# Substitutions in a minibinder against a fungal Fe2OG dioxygenase domain

Target, an Fe2OG dioxygenase domain-containing protein from Agaricomycetes: MNPQKRRRNEDEAGTEQNSPKRPKVLSWDASEPLDLEDWRVDNMPGAEVYYVPKFIDSSTCDEWFSELDALPTWYHPTLKVYGKNVRQSRSIAAYASSTKITAKYSGHEVVMHYPPEIPEILSKIWARVSRALGMEFNHVMLNRYASGAEYIGKHRDTKENVVIVSLSLGAERTFIMAPNKTIAAQGAVTKKWTLGNGSLLVMQGSTQDNWKHEIPQERRIKEGRISLTFRQLPE

Starting design, a 75-residue minibinder: MSFDFDEDEELSEEQKNKLRALLKSYVGDFPGLYELLAERIDAGDPEVLRLLKFLAEGGDDDPGFQNPFSGYPDV

Predicted complex (target, then binder):
Amino acid sequence: MNPQKRRRNEDEAGTEQNSPKRPKVLSWDASEPLDLEDWRVDNMPGAEVYYVPKFIDSSTCDEWFSELDALPTWYHPTLKVYGKNVRQSRSIAAYASSTKITAKYSGHEVVMHYPPEIPEILSKIWARVSRALGMEFNHVMLNRYASGAEYIGKHRDTKENVVIVSLSLGAERTFIMAPNKTIAAQGAVTKKWTLGNGSLLVMQGSTQDNWKHEIPQERRIKEGRISLTFRQLPE
Amino acid sequence: MSFDFDEDEELSEEQKNKLRALLKSYVGDFPGLYELLAERIDAGDPEVLRLLKFLAEGGDDDPGFQNPFSGYPDV
């Protein structure tokens, strides 16, 4: 843990690298909760973003990816626009701890799975993330990018989600966070870094109020990515 | 970026091109969706034009705005 090592001039906006600059623990002890401040991404006014590059080791990542990829619950959401069905290339699979939790996006009702239909591997990962953060989540959305040809454009998460946690498995993808105009007027600039295999990203506080994010297309990447995004949805 | 157009006026080709570029930046990974919506710009569809004007004026900075064409949010 690094107490209060800050310089008064460090708050000045600037063209810093988009990767985390604070001391990082090269490996994290899974038996102890994370101290999120050790992992804070600097120079993001109006945001609370934390990035743990090696939360899960690579051999465990391979095992988890393989088990999650085999789930029978993956599907492609469809929108109806002017009478035509358009299908999302990215697959999703969604789970929640209570039947009171439902989700709808752009007119699509998310197919949600509940206990006892939560796979054992997912319960294990869910517990690992909850313990590491000392937080409880009631929902996880799995997103599967079959290759770098698949992507998600600029967006923000729903305003109900004060804390959002994402575990990334498989292919490493570029992640971009762009500030709102009022935040950019304070000197904030777009941040860009790689979401690594086995990495954990935490966004909380006013982050979704002030910043948007995306995972751009990277056609050179031929391997797949699975993300697990944990949320605290209203019941 | 700022767009100075009235929803009720016919759009110039230059205005349409600016709206197409804006649309492309917001449409997510749904094959065929960009083309479908771009046809509505050409047709003068008031709902599409209102959405694009809203986005051009920075409306997506509103915390309550969800991009209806990005797909389910992900990190």

The binder's C-terminal loop ran past target Tyr105 and His155 into a pocket of strands, while its helices lay against target Val81 and Tyr82. Below, residues numbered up to 75 are the binder's, and higher numbers are the target's. All structures and binding outcomes were computed, and none was measured.

## 1. Phe30Tyr

Phe30, in a binder loop, packed against target Leu79, Val86, Arg87 and Gln88. The predicted binding call for Phe30Tyr was no change. Tyrosine kept that packing and added a hydrogen bond to Gln88, perhaps only repaying the water its hydroxyl shed. The starting design remained the running best.

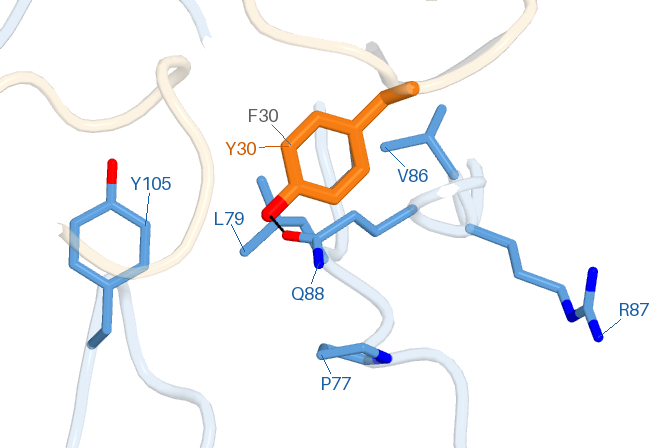
Phe30Tyr near Leu79, Val86 and Gln88, with the old side chain gray, the new one orange and target residues blue. Here and below, any dashes link polar atoms that lie close in one sampled model; some don't hold up in repeat predictions, and the text doesn't count them.

## 2. Asp29Met + Asp60Glu + Ser70Trp

Among these loop residues, Asp29 hydrogen-bonded to Ser89 and Tyr151, Asp60 touched Arg156 and Lys212, and Ser70 hydrogen-bonded to Tyr105. Following these substitutions, the binder was predicted to bind much more weakly. Glu60 gained a salt bridge to Lys212, but Met29 only packed on Ile152 and Trp70 found no stable partner. The lost hydrogen bonds probably outweighed the gain.

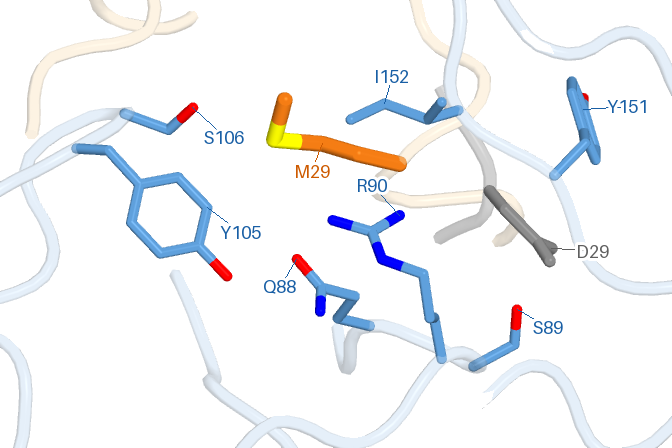
Asp29Met near Ser89, Tyr151 and Ile152.

## 3. Pro63Gln

Pro63, in the long C-terminal loop, rested against Asp209. Pro63Gln made the binder less sticky toward the target in the model. Glutamine left Asp209 and merely grazed Arg156. Proline's ring may also have helped hold the loop in shape.

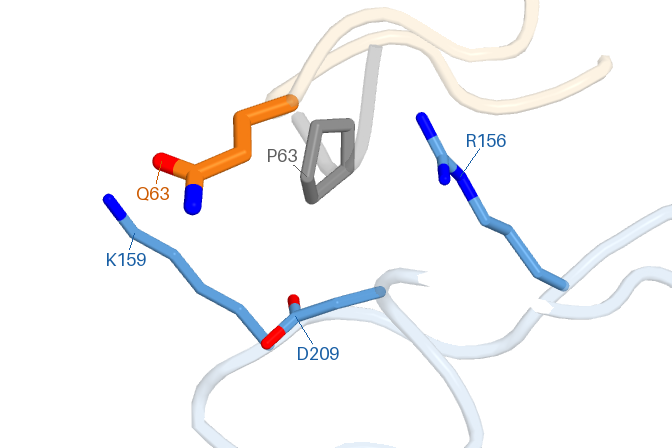
Pro63Gln near Arg156, Lys159 and Asp209.

## 4. Phe30Asp + Leu33Asp + Asp60Glu

Phe30 covered the Leu79 and Val86 patch, Leu33 in the second helix packed on Val81, and Asp60 lay against Lys212. This variant's predicted grip was far looser. Asp30 moved to Tyr151 and Asp33 made only glancing contacts, while Glu60 formed salt bridges to Lys154 and Lys212. Replacing both hydrophobic groups with charges plausibly suited this greasy surface poorly, though no substitution was isolated.

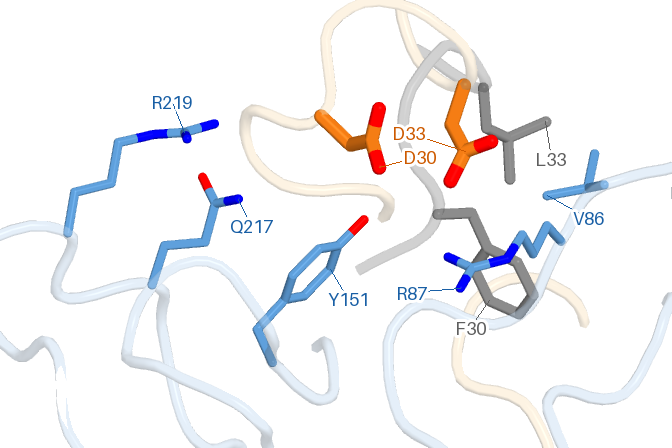
Phe30Asp + Leu33Asp near Val86, Arg87 and Tyr151, with the old binder laid onto the new pose.

## 5. Phe30Gln + Tyr72Phe + Pro73Glu

Phe30 lay on the Val86 patch. Near the C-terminus, Tyr72 packed on Tyr105, Val110 and Met141 and hydrogen-bonded to the Gln88 and Arg90 region, while Pro73 sat against Tyr105 and His155. The computed binding call was a loss. Gln30 retained only Val86, Phe72 packed more widely without the hydrogen bonds, and Glu73 lost Tyr105. Any of these could have contributed.

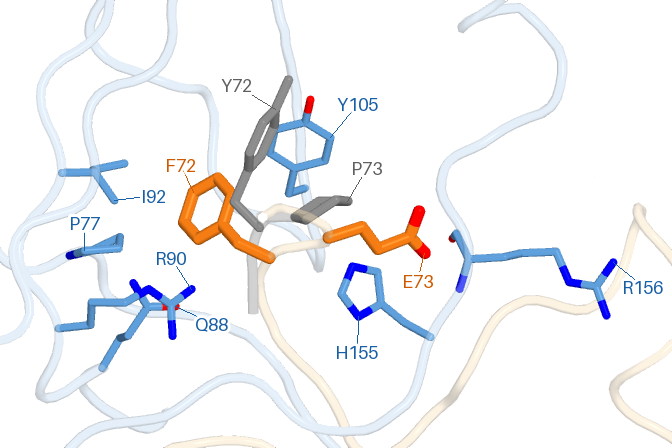
Tyr72Phe + Pro73Glu near Gln88, Arg90, Tyr105 and His155.

## 6. Phe30Asp + Leu37Met + Phe65Trp

Phe30 still covered the Val86 patch, Leu37 in the second helix brushed Val81 and Tyr82, and loop residue Phe65 brushed Arg156. Following these substitutions, the binder was predicted to bind more strongly, and all three were carried into the new running best.

Asp30 hydrogen-bonded to Tyr151, Met37 packed on Tyr82, and Trp65 had no lasting target contact. Neighboring Asp29 traded its bonds to Ser89 for Gln217 and a salt bridge with Arg219. Methionine's flexible reach may have helped, but the credit could not be divided. Phe30Asp alone evidently did not account for trial 4.

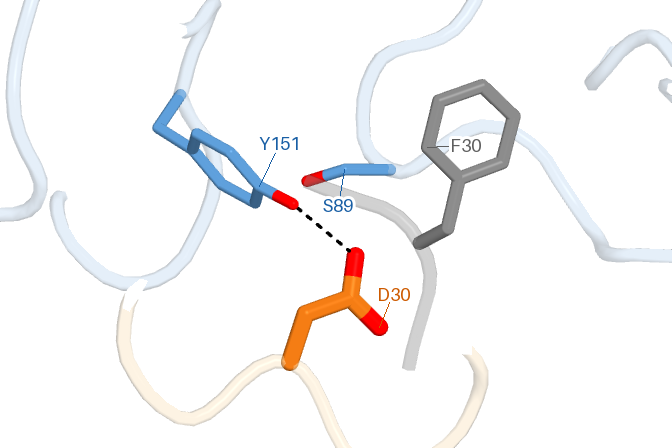
Phe30Asp near Ser89 and Tyr151, with the old binder laid onto the new pose.

## 7. Asp61Asn

Loop residue Asp61 formed a salt bridge with Lys212 and hydrogen bonds with Arg156, Asn180 and Lys181. Asp61Asn left the binder far less sticky in the prediction. Asparagine still hydrogen-bonded to Lys181 and Lys212, but the salt bridge and the backbone bonds to Arg156 and Asn180 disappeared. With shape nearly unchanged, the negative charge was probably what this basic patch required.

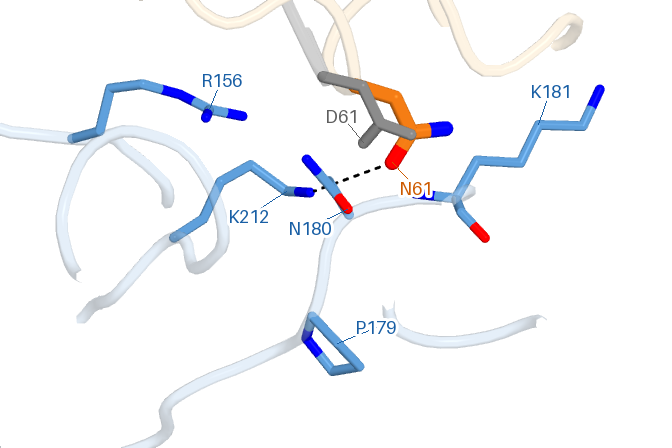
Asp61Asn near Arg156, Asn180, Lys181 and Lys212.

## 8. Glu47Asp

Glu47, in the third helix, packed on Tyr82. The Glu47Asp variant's modelled grip was no tighter or looser. Aspartate kept both charge and contact, suggesting that length mattered little here. The running best retained Glu47.

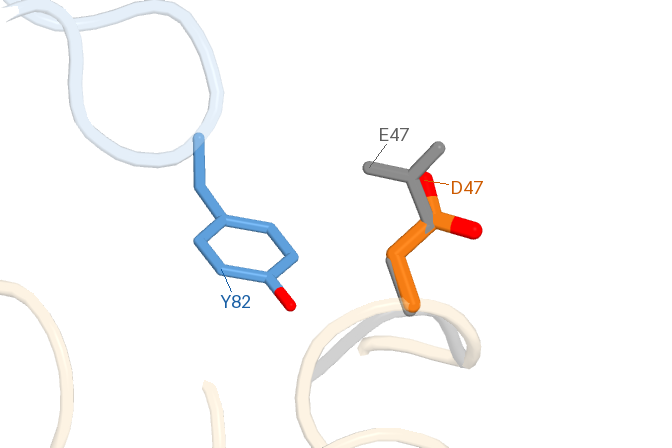
Glu47Asp beside Tyr82.

## 9. Asp30Ser

Asp30 packed against Tyr151 and hydrogen-bonded to it. The predicted binding call for Asp30Ser was a gain, and it became the running best. Serine returned to Val86 and hydrogen-bonded to the Arg87 backbone. Gly28 regained its bond to Tyr151, Asp29 moved from Gln217 back to Ser89, and Ser25 made a backbone bond with Lys154. A small, neutral side chain apparently let the loop settle beside the hydrophobic patch more comfortably than a charged one.

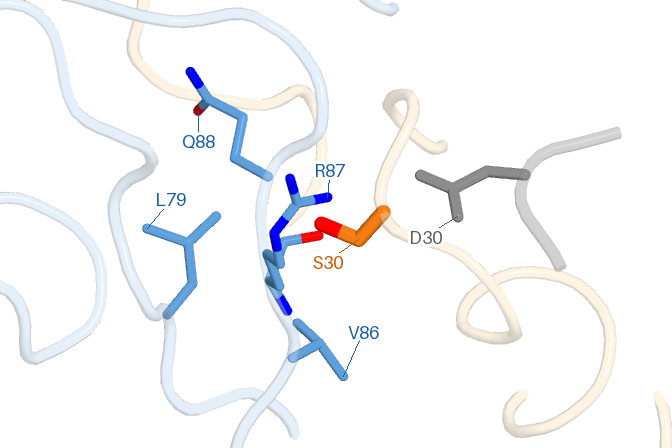
Asp30Ser near Val86 and Arg87, with the old binder laid onto the new pose.

## 10. Gly58Ser

Gly58, just past the third helix, had only marginal contact with Lys181. Following Gly58Ser, the binder was expected to bind more weakly. Serine's contact was equally faint, and binder Phe69 lost a backbone bond to Tyr105. The local contacts did not explain the result, although the turn may have needed glycine's flexibility.

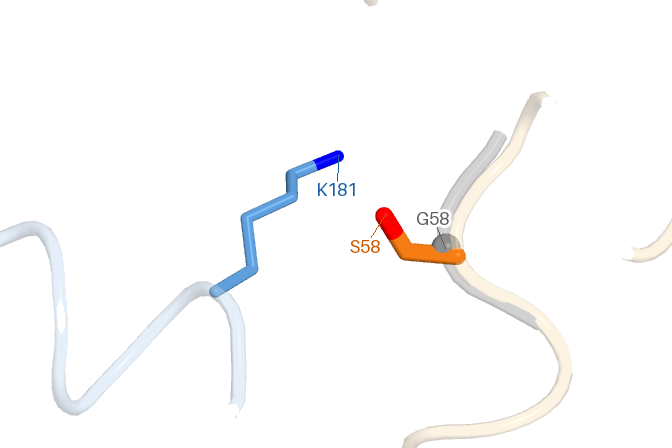
Gly58Ser beside Lys181.

## 11. Ser25Ala + Glu47Ser + Pro63Ile

Ser25, in the first helix, made a backbone bond with Lys154, Glu47 packed on Tyr82, and Pro63 touched Lys159 and Asp209. Together the substitutions made the modelled binder less sticky. Ala25 kept its bond, Ser47 scarcely reached Tyr82, and Ile63 added contacts with Arg156 and Gln208. Thinner packing on Tyr82 or the loss of proline's rigidity, as suspected in trial 3, may have outweighed those additions.

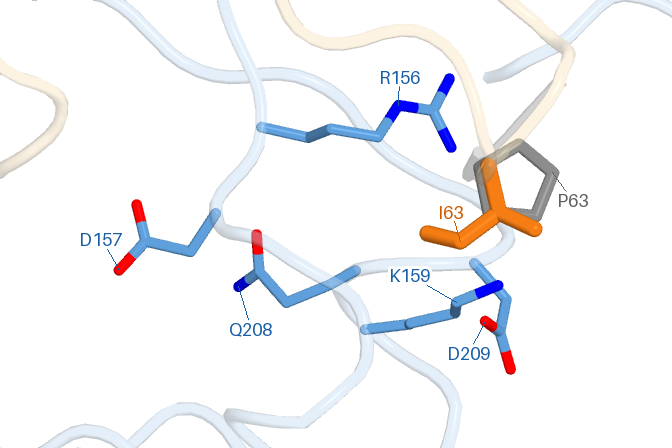
Pro63Ile near Arg156, Lys159, Gln208 and Asp209.

## 12. Gly28Asp

Loop residue Gly28 hydrogen-bonded to Tyr151 through its backbone. The Gly28Asp variant's predicted grip was much looser. Aspartate formed a salt bridge with Arg90 and packed on Ile152, but the Tyr151 bond vanished, and Asp29 lost its bonds to the Ser89 and Arg90 backbone. Accommodating a side chain probably displaced the loop.

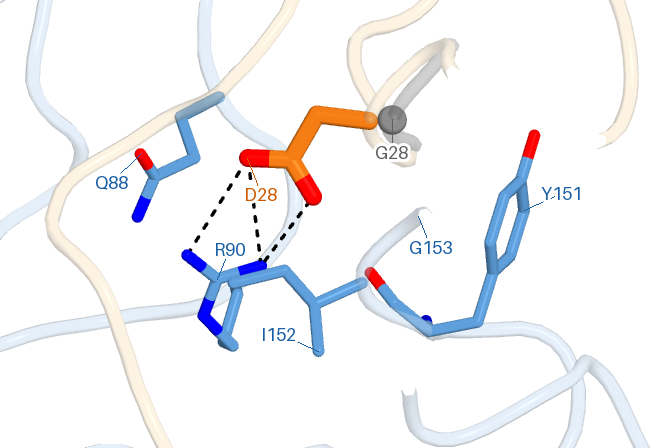
Gly28Asp near Arg90, Tyr151 and Ile152.

## 13. Gly71His

Gly71, where the tail entered the pocket, made a backbone hydrogen bond to Tyr105. The computed binding call for Gly71His was a large loss. Histidine lost that bond and only skimmed Tyr105 and Ser106, while Ser30 and Pro63 lost contacts farther away. The tail likely needed glycine's small size or backbone freedom here.

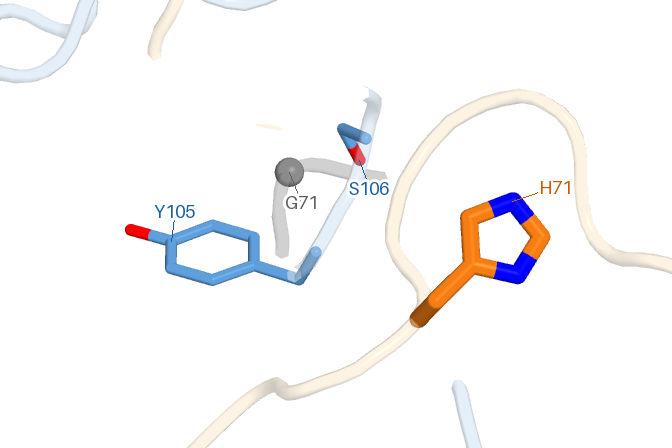
Gly71His near Tyr105 and Ser106, with the old binder laid onto the new pose.

## 14. Arg40Glu + Gln66Ala + Pro73Val

Arg40, in the second helix, packed on Tyr82, and loop residue Gln66 on Thr158. Pro73 packed on Tyr105 and His155, with a backbone bond to Arg231. Following these substitutions, the binder was predicted to bind far more weakly. Glu40 and Ala66 held no consistent contacts, and Val73 made only a backbone bond to His155. Packing lost at all three sites was the likely cause.

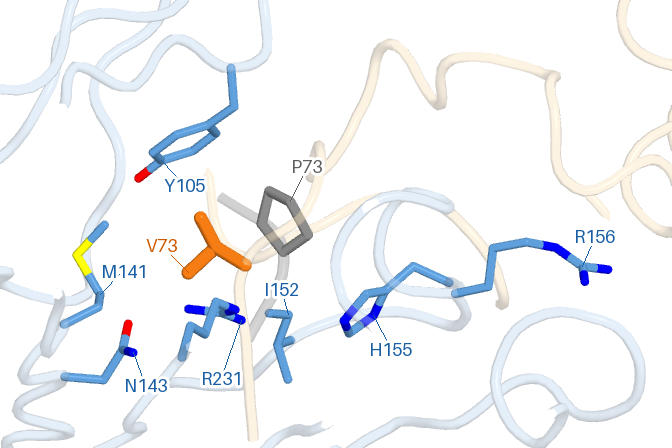
Pro73Val near Tyr105, His155 and Arg231.

## 15. Gly28Phe + Val48Ile + Gly71Ser

Gly28 and Gly71 made backbone bonds to Tyr151 and Tyr105 respectively, and Val48 in the third helix packed on Tyr82. The substitutions rendered the binder much less sticky in the prediction. Phe28 reached Leu79, Val81, Val86 and Gln88, Ile48 stayed on Tyr82, and Ser71 hydrogen-bonded to Arg90. Both glycine backbone bonds were gone, however, and trials 12 and 13 suggested that replacing the glycines was the main cost.

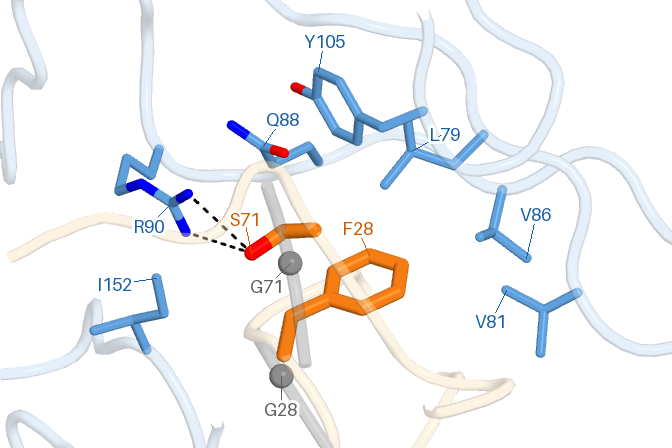
Gly28Phe + Gly71Ser near Leu79, Val86, Arg90 and Tyr105.

## The final design and the target's preferences

The overall best came from trial 9 and carried Phe30Ser + Leu37Met + Phe65Trp. It was predicted to bind more strongly than the starting design, with a confidently modelled interface.

Final design: MSFDFDEDEELSEEQKNKLRALLKSYVGDSPGLYELMAERIDAGDPEVLRLLKFLAEGGDDDPGWQNPFSGYPDV

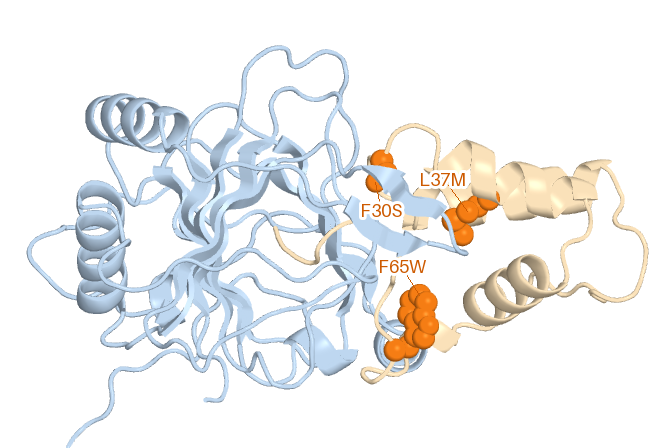
The whole final complex, with the target pale blue, the binder pale orange and side chains that differ from the start as orange spheres.

The predictions favored a negative charge at binder position 61, facing target Lys212, glycine at 28, 58 and 71, and proline at 63. Position 30 did not require a ring, and serine outperformed aspartate there. Position 47 accepted either acidic residue.

Evidence from combined substitutions was less direct. It favored hydrogen-bonding Asp29 and Ser70, hydrophobic Leu33 against Val81, Met37 and Arg40 against Tyr82, and Tyr72 and Pro73 against Tyr105. Deep in the pocket, Asp74 paired with Arg231, and Val75 packed on Phe175 and Leu201, but neither was varied.

The predictions argued against neutralizing Asp61, adding side chains at the three glycines, and trading the loops' existing hydrogen bonds for new salt bridges or bulkier packing.